Side-chain requirements of a minibinder against a Rho termination factor N-terminal domain-containing protein

An arginine stood out at one end of the binding site, a charged residue beside a helical surface rich in leucine, valine and alanine. The site belonged to the Rho termination factor N-terminal domain-containing protein of a Deltaproteobacteria bacterium, and the starting design was a 63-residue minibinder.

Target sequence: MSLNELLKLPISDLLELARKRFGIEYPKSAARGDIVKELAKLLTTDAATAIVQKNPESMLRDELIEELRDIHKFDPPTKWRKDELIEKVHLLRAELA

Starting binder sequence: QNHQQQQQISDIKIIIQVLKKSIKKLENYLKNGKGKNKKAVKRAIRVFKRKKREFKILLKQLQ

In silico complex, binder last:
């Protein structure tokens, strides 16, 4: 999910994003601008965290899985090799940028 | 459509301000000299500055 996508989403999808990814419920009276501001802050914080993290090639298998689940909200298949986990982390970190 | 374009302009201005504040926060982190991963923090600043420029260009095109 990139910051450009916030421009394209209707308010119902912004509310869904807030609830699913960040656990935030907004009152129905919330203005679009307030929701966009908060989501942009949270997405930017997630992106900064992902960029500052260590090189995926140097991470343990369990560390890669934890990043995918906790930061990217993606549960990798149990059959994936480490190189597949590394590739997915690179892809999802790049989408944050 | 004027209504849709006005919403996009408002959203873009908000996103630019968020990026500006994030860049300043990361730059302050570098100045304090206490953190590890200075190269990675500089990379994050570079990415966010690039995105801010892209949104500023888009804003200018819509105005």
């Amino acid at each position: 999910m990139s910051l450009n996508e916030l421009l394209k989403l209707p308010i119902s999808d912004l509310l869904e994003l807030a609830r699913k990814r960040f656990g935030i419920e907004y009152p129905k009276s919330a203005a679009r601008g307030d929701i966009v501001k908060e989501l942009a802050k949270l997405l930017t914080t997630d992106a900064a965290t992902a960029i500052v993290q260590k090189n995926p090639e140097s991470m343990l298998r369990d560390e890669l899985i934890e990043e995918l689940r906790d930061i990217h909200k993606f549960d990798p298949p149990t059959k994936w090799r480490k190189d597949e986990l590394i590739e997915k982390v690179h892809l999802l970190r790049a989408e944050l940028a | 459509q004027n209504h849709q374009q006005q919403q996009q302009i408002s959203d873009i201005k908000i996103i630019i301000q968020v990026l500006k504040k994030s860049i300043k926060k990361l730059e302050n982190y570098l100045k304090n000299g206490k953190g590890k991963n200075k190269k990675a923090v500089k990379r994050a600043i570079r990415v966010f500055k690039r995105k801010k420029r892209e949104f500023k260009i888009l804003l200018k095109q819509l105005q």

Binding was never measured; all structures and outcomes described here were computed. In the starting model, that arginine, target Arg32, formed a salt bridge with Asp11 in the binder's first helix. Further along this helix, Ile12, Ile14, Ile15, Val18 and Leu19 covered target Leu3, Leu7 and the helical face from Gly33 to Lys41. The binder's second helix lay against target Thr44, Ala47, Ala48, Ile51 and Val52 and extended back toward Leu3. Each mutant was made from, and compared with, the best design so far, termed the reference, which was initially the starting design.

1. Modeling suggested that, upon the changes Ile14Leu and Arg43Gln, the binder lost affinity for the target. In the first helix, Ile14 had rested against target Gly33, Val36 and Lys37, whereas leucine reached only Gly33. In the second, Arg43 had packed against target Ile51 and hydrogen-bonded to its backbone, whereas glutamine only grazed it. Either loss could have been responsible, and neither change was kept.

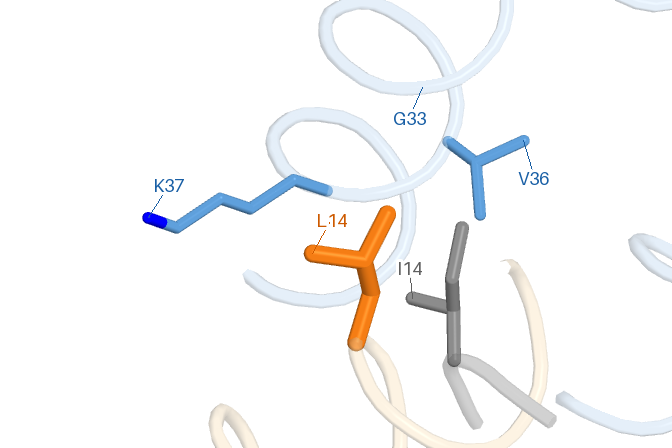
Ile14Leu beside target Gly33, Val36 and Lys37, with the old side chain in gray, the new one in orange and target residues in blue. Each close-up shows one of several predicted models, with close polar atoms joined by dashes; the discussion ignores those that don't recur across predictions.

2. According to the prediction, Asp11Asn made the binder far worse at holding the target. Asp11 had lain against target Leu7 and Val36 while pairing with Arg32, and the mutant could not be placed on the target reliably. Because asparagine has nearly the shape of aspartate but no charge, the result suggested that the salt bridge anchored this end of the first helix. Asp11 was retained.

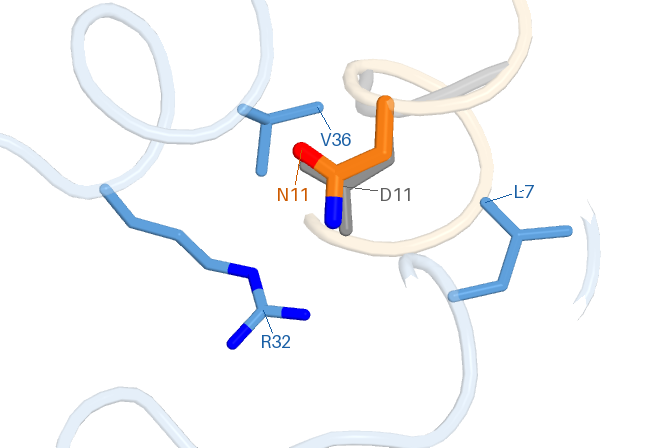
Asp11Asn, laid onto the earlier design's pose, with target Leu7, Arg32 and Val36.

3. For the binder carrying Arg43Lys, the predicted association with the target was on par with the reference. Lysine still lay against target Ile51 but made no hydrogen bond to its backbone. That bond therefore appeared dispensable, at least while a long, positively charged side chain maintained the packing. The reference was unchanged.

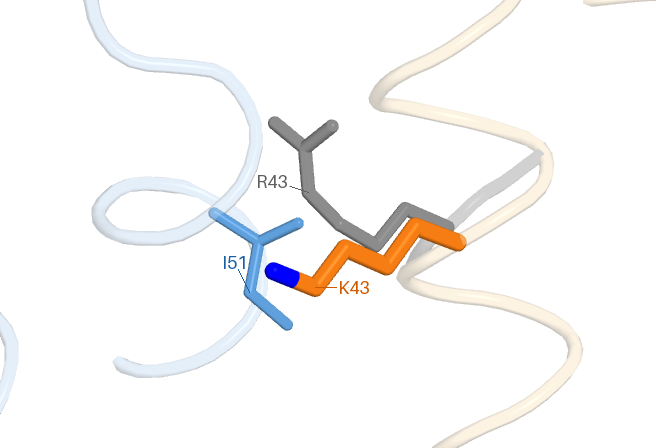
Arg43Lys beside target Ile51.

4. Upon the change Leu19Phe, the binder lost much of its modelled affinity. Leu19, in the first helix, had contacted target Leu3, and phenylalanine kept that contact while also reaching Thr44. The contacts alone did not explain the loss, although a rigid ring may have been too bulky for the space between the helices. The change was discarded.

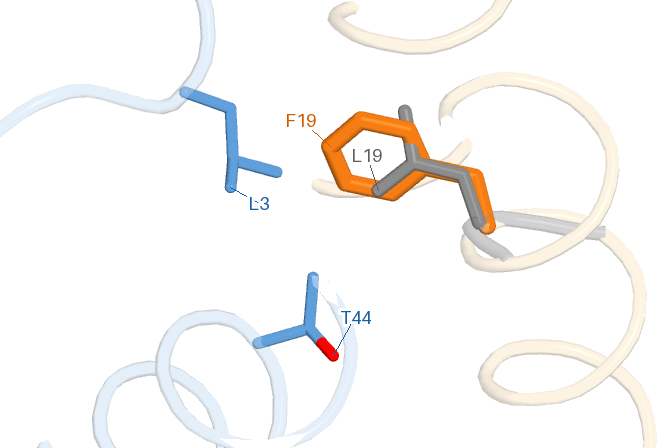
Leu19Phe with target Leu3 and Thr44.

5. Together, Lys51Asp and Phe55Tyr were predicted to make the binder no better or worse at holding the target. Both lay in the second helix. Lys51 had leaned on target Ala97, while aspartate only brushed Lys73. Tyrosine preserved the packing of Phe55 against target Leu3 and Leu7 and formed hydrogen bonds to the side chain and backbone of Asn4. Binder Arg43 also gained contact with target Leu96 and Arg93, the latter bringing like charges together. These effects may have been small or may have cancelled, and the pair was not adopted.

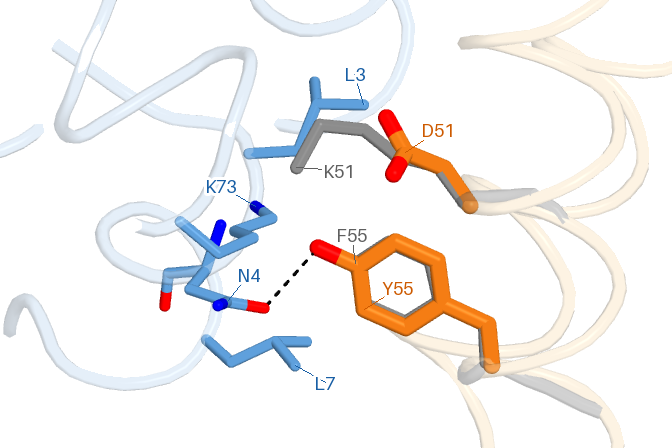
Phe55Tyr and Lys51Asp with target Leu3, Asn4, Leu7 and Lys73, the old binder laid onto the new pose.

6. With Phe48Tyr, the computed association was strongly disfavored relative to the reference. Phe48, midway along the second helix, had sat on target Thr44, Ala47 and Ala48. Tyrosine hydrogen-bonded to the backbone of Thr44 and Ala48 but packed against Ala48 alone. Elsewhere, binder Ser22 gained a hydrogen bond to target Thr44, and binder Arg43 lost its hold on Ile51. The hydroxyl probably displaced the ring from a largely nonpolar seat, at a cost the new bonds did not repay. Phe48 was kept.

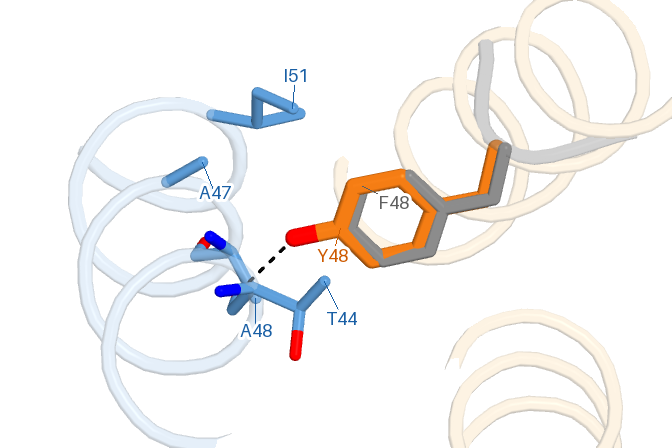
Phe48Tyr with target Thr44, Ala47, Ala48 and Ile51.

7. Modeling suggested that, upon Ala40Ile, the binder lost affinity for the target. Ala40, near the start of the second helix, had touched target Val52. Isoleucine contacted both Ile51 and Val52, while binder Arg43 lost its hydrogen bond to the Ile51 backbone. Since Arg43Lys had shed that bond without penalty, crowding by the larger, branched side chain seemed the likelier cause. The change was not carried forward.

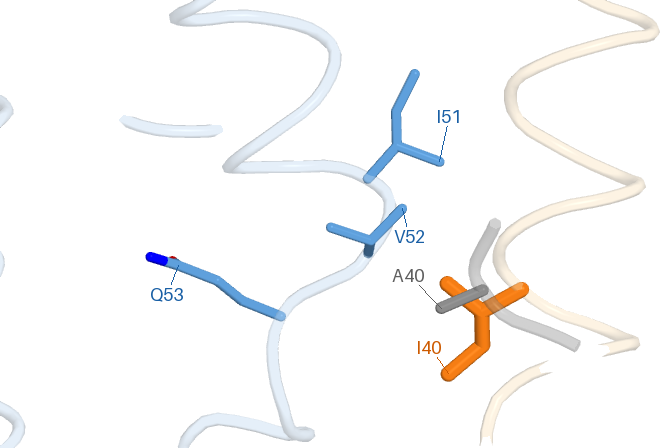
Ala40Ile with target Ile51, Val52 and Gln53.

8. According to the prediction, Gln8Trp left the binder no better or worse at holding the target. Gln8, early in the first helix, had scarcely reached target Leu7, whereas tryptophan lay against it and hydrogen-bonded to its backbone. Binder Phe55 meanwhile lost contact with the same leucine, so one interaction may simply have replaced another. The reference stood.

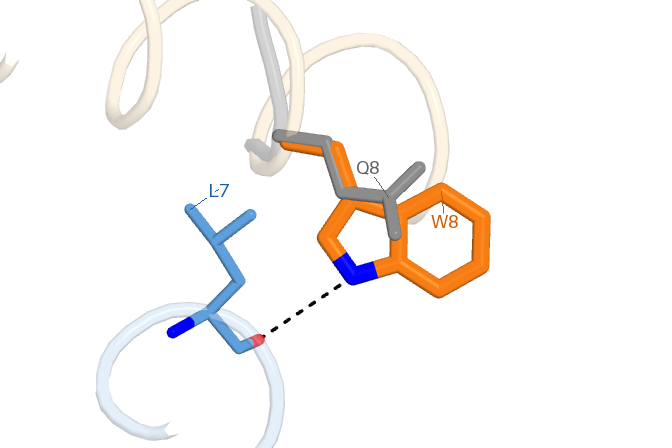
Gln8Trp beside target Leu7.

9. For the binder carrying Gln8Leu and Phe48Trp, the modelled association was strongly disfavored relative to the reference. Leucine made fuller contact with target Leu7 than glutamine had, and tryptophan still covered Thr44, Ala47 and Ala48. However, binder Asp11 no longer packed against Leu7, nor Arg43 against Ile51. Given the earlier tolerance at position 8 and sensitivity at position 48, the enlarged ring was the more plausible cause, though this mutant did not isolate it. Both changes were dropped.

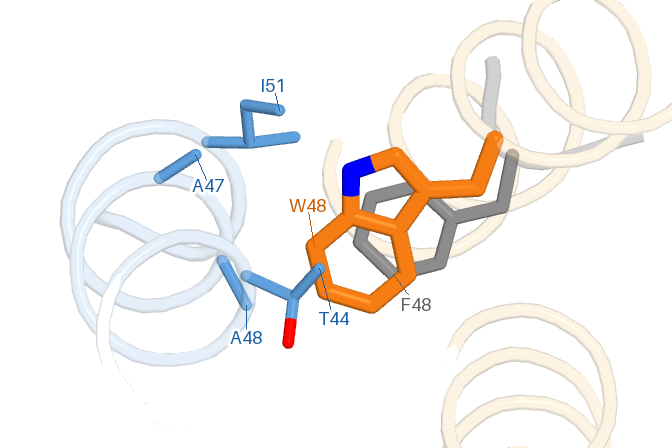
Phe48Trp with target Thr44, Ala47, Ala48 and Ile51.

10. Upon Asp11Glu and Ile14Trp, the binder suffered a large loss of predicted affinity. No dependable arrangement of the complex emerged, so new contacts could not be assigned. Glutamate kept the charge that had paired with target Arg32 but on a longer side chain, and tryptophan added considerable bulk where isoleucine had fitted against Gly33, Val36 and Lys37. Either could have unseated the first helix, and neither was retained.

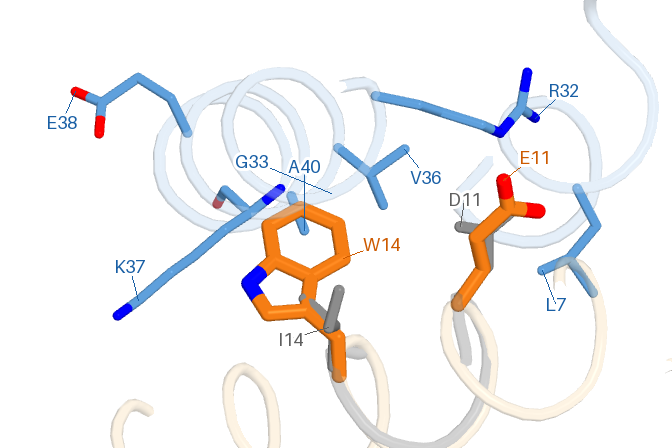
Ile14Trp and Asp11Glu, laid onto the earlier design's pose, with target residues including Leu7, Arg32, Gly33, Val36 and Lys37.

11. Lys51Gln was predicted to make the binder neither better nor worse at holding the target. The lysine's contact with target Ala97 disappeared, and glutamine only skimmed Leu3. In agreement with the fifth mutant, binder position 51 appeared to contribute little. The reference remained as it was.

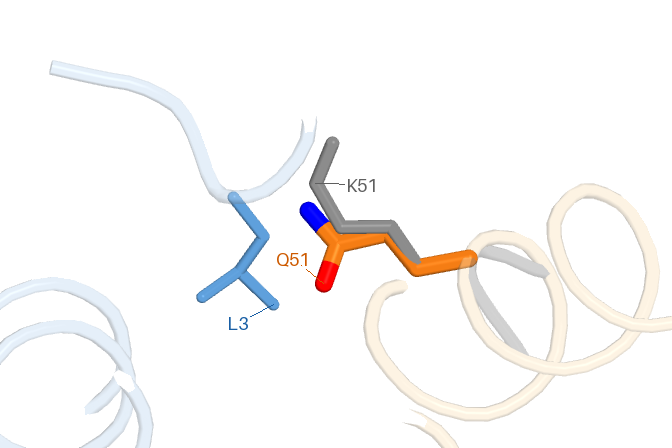
Lys51Gln with target Leu3, the old binder laid onto the new pose.

12. For the binder carrying Phe48Ile, the computed association was disfavored relative to the reference. Isoleucine made only glancing contact with target Thr44 and Ala48 and none with Ala47. Binder Leu19 gained contact with Thr44, but Ile15 lost target Leu3, and Arg43 lost its hydrogen bond to Ile51. Hydrophobicity alone thus seemed insufficient on a patch that suited the reach and flat shape of phenylalanine. The change was rejected.

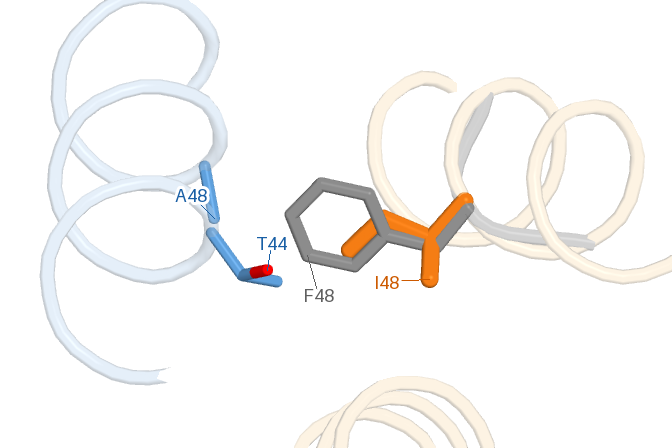
Phe48Ile with target Thr44 and Ala48, the old binder laid onto the new pose.

13. Modeling suggested that, upon Ile15Asn, the binder lost a great deal of affinity. Ile15 had extended from the first helix onto target Leu3 and Leu7, and the mutant's position on the target was left uncertain. A polar amide facing these leucines would give up water without finding good hydrogen-bonding partners, which probably accounted for the loss. Ile15 was preserved.

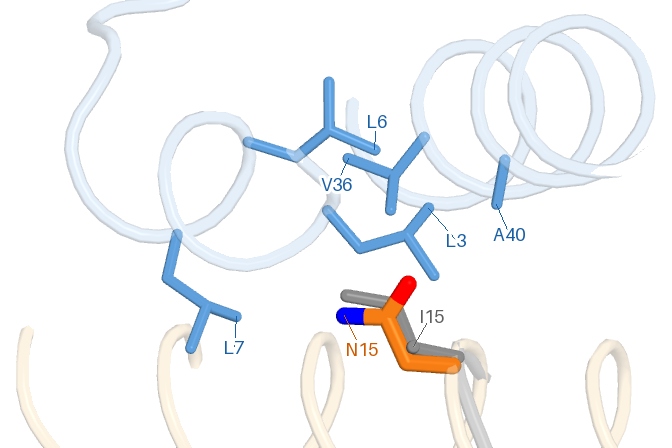
Ile15Asn, laid onto the earlier design's pose, with target Leu3, Leu6, Leu7, Val36 and Ala40.

14. According to the prediction, Tyr29Arg and Asn37Gln made the binder better at holding the target. Tyr29, late in the first helix, had made no consistent contact, and arginine just reached target Val52. In the binder's loop, Asn37 had packed against Val52, whereas glutamine lightly touched Val52 and Ile71. These marginal contacts did not explain the gain, and neither change could be credited alone. The double mutant became the reference.

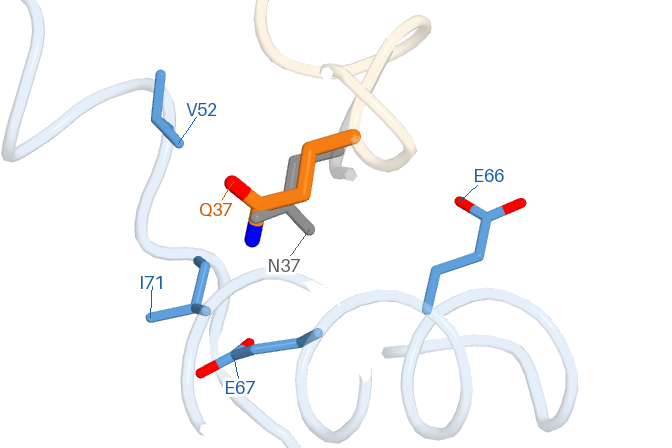
Asn37Gln with target Val52, Glu66, Glu67 and Ile71, the old binder laid onto the new pose.

15. With Ala40Gly, the predicted association was favored over the new reference. Alanine had rested on target Val52, while glycine only grazed Ile51 and Val52. Relative to the reference, however, binder Gln37 and Val41 gained packing against Val52, as did Asp11 against Val36. Removing the methyl group may have let neighboring residues settle closer, despite glycine's usual cost to helix stability, an interpretation consistent with the loss seen for isoleucine. This mutant became the reference.

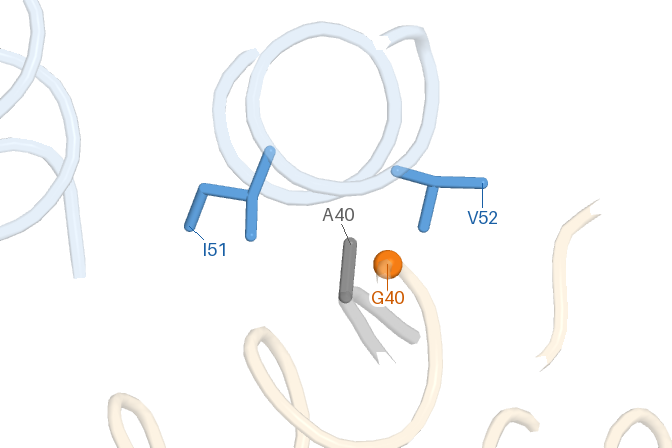
Ala40Gly with target Ile51 and Val52.

16. Upon Lys42Leu, the binder retained its modelled affinity for the target. Neither side chain at this second-helix position made persistent contact with the target, which presumably explained why exchanging a charge for a nonpolar group mattered so little. The change was not adopted.

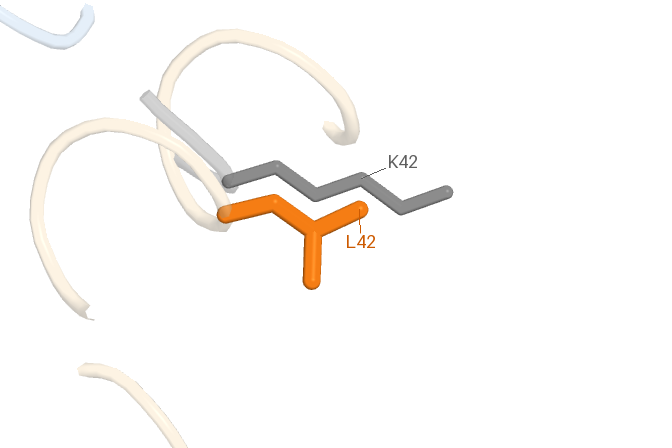
Lys42Leu, with no target residue near enough to be drawn.

17. Lys38Arg was predicted to make the binder no better or worse at holding the target. The change conserved a positive charge at the start of the second helix, where neither residue engaged the target consistently. The reference was kept.

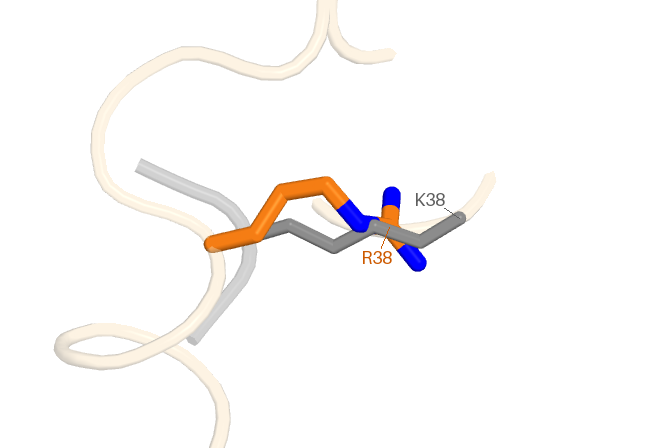
Lys38Arg, with no target residue near enough to be drawn.

The best design overall was the fifteenth mutant, which carried Tyr29Arg, Asn37Gln and Ala40Gly. It was predicted to bind better than the starting design, and its interface was modelled with confidence, although binder Lys21 lay near the like charge of target Lys37.

Final binder sequence: QNHQQQQQISDIKIIIQVLKKSIKKLENRLKNGKGKQKKGVKRAIRVFKRKKREFKILLKQLQ

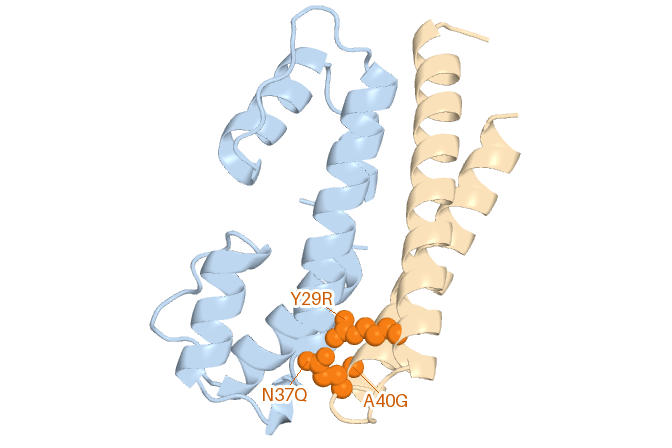
The whole final complex, with the target in pale blue, the binder in pale orange and the side chains that differ from the start as orange spheres.

Taken together, the predictions favored a closely fitted nonpolar interface with a charged anchor at one end. Three binder positions appeared to carry it: aspartate at 11 opposite target Arg32, a nonpolar isoleucine at 15 against Leu3 and Leu7, and phenylalanine at 48 over Thr44, Ala47 and Ala48. The models also preferred leucine to phenylalanine at 19, and glycine at 40, where the binder passed close to target Ile51 and Val52. Support for binder Ile14, and for Arg29 with Gln37, came only from paired changes. Arginine and lysine served about equally at 43, and positions 8, 38, 42 and 51 tolerated the single changes tried. The predictions argued against neutralizing position 11, making 15 polar, adding a hydroxyl to the ring at 48 or removing that ring, and adding bulk at 19 or 40, even where the new side chain made additional contacts.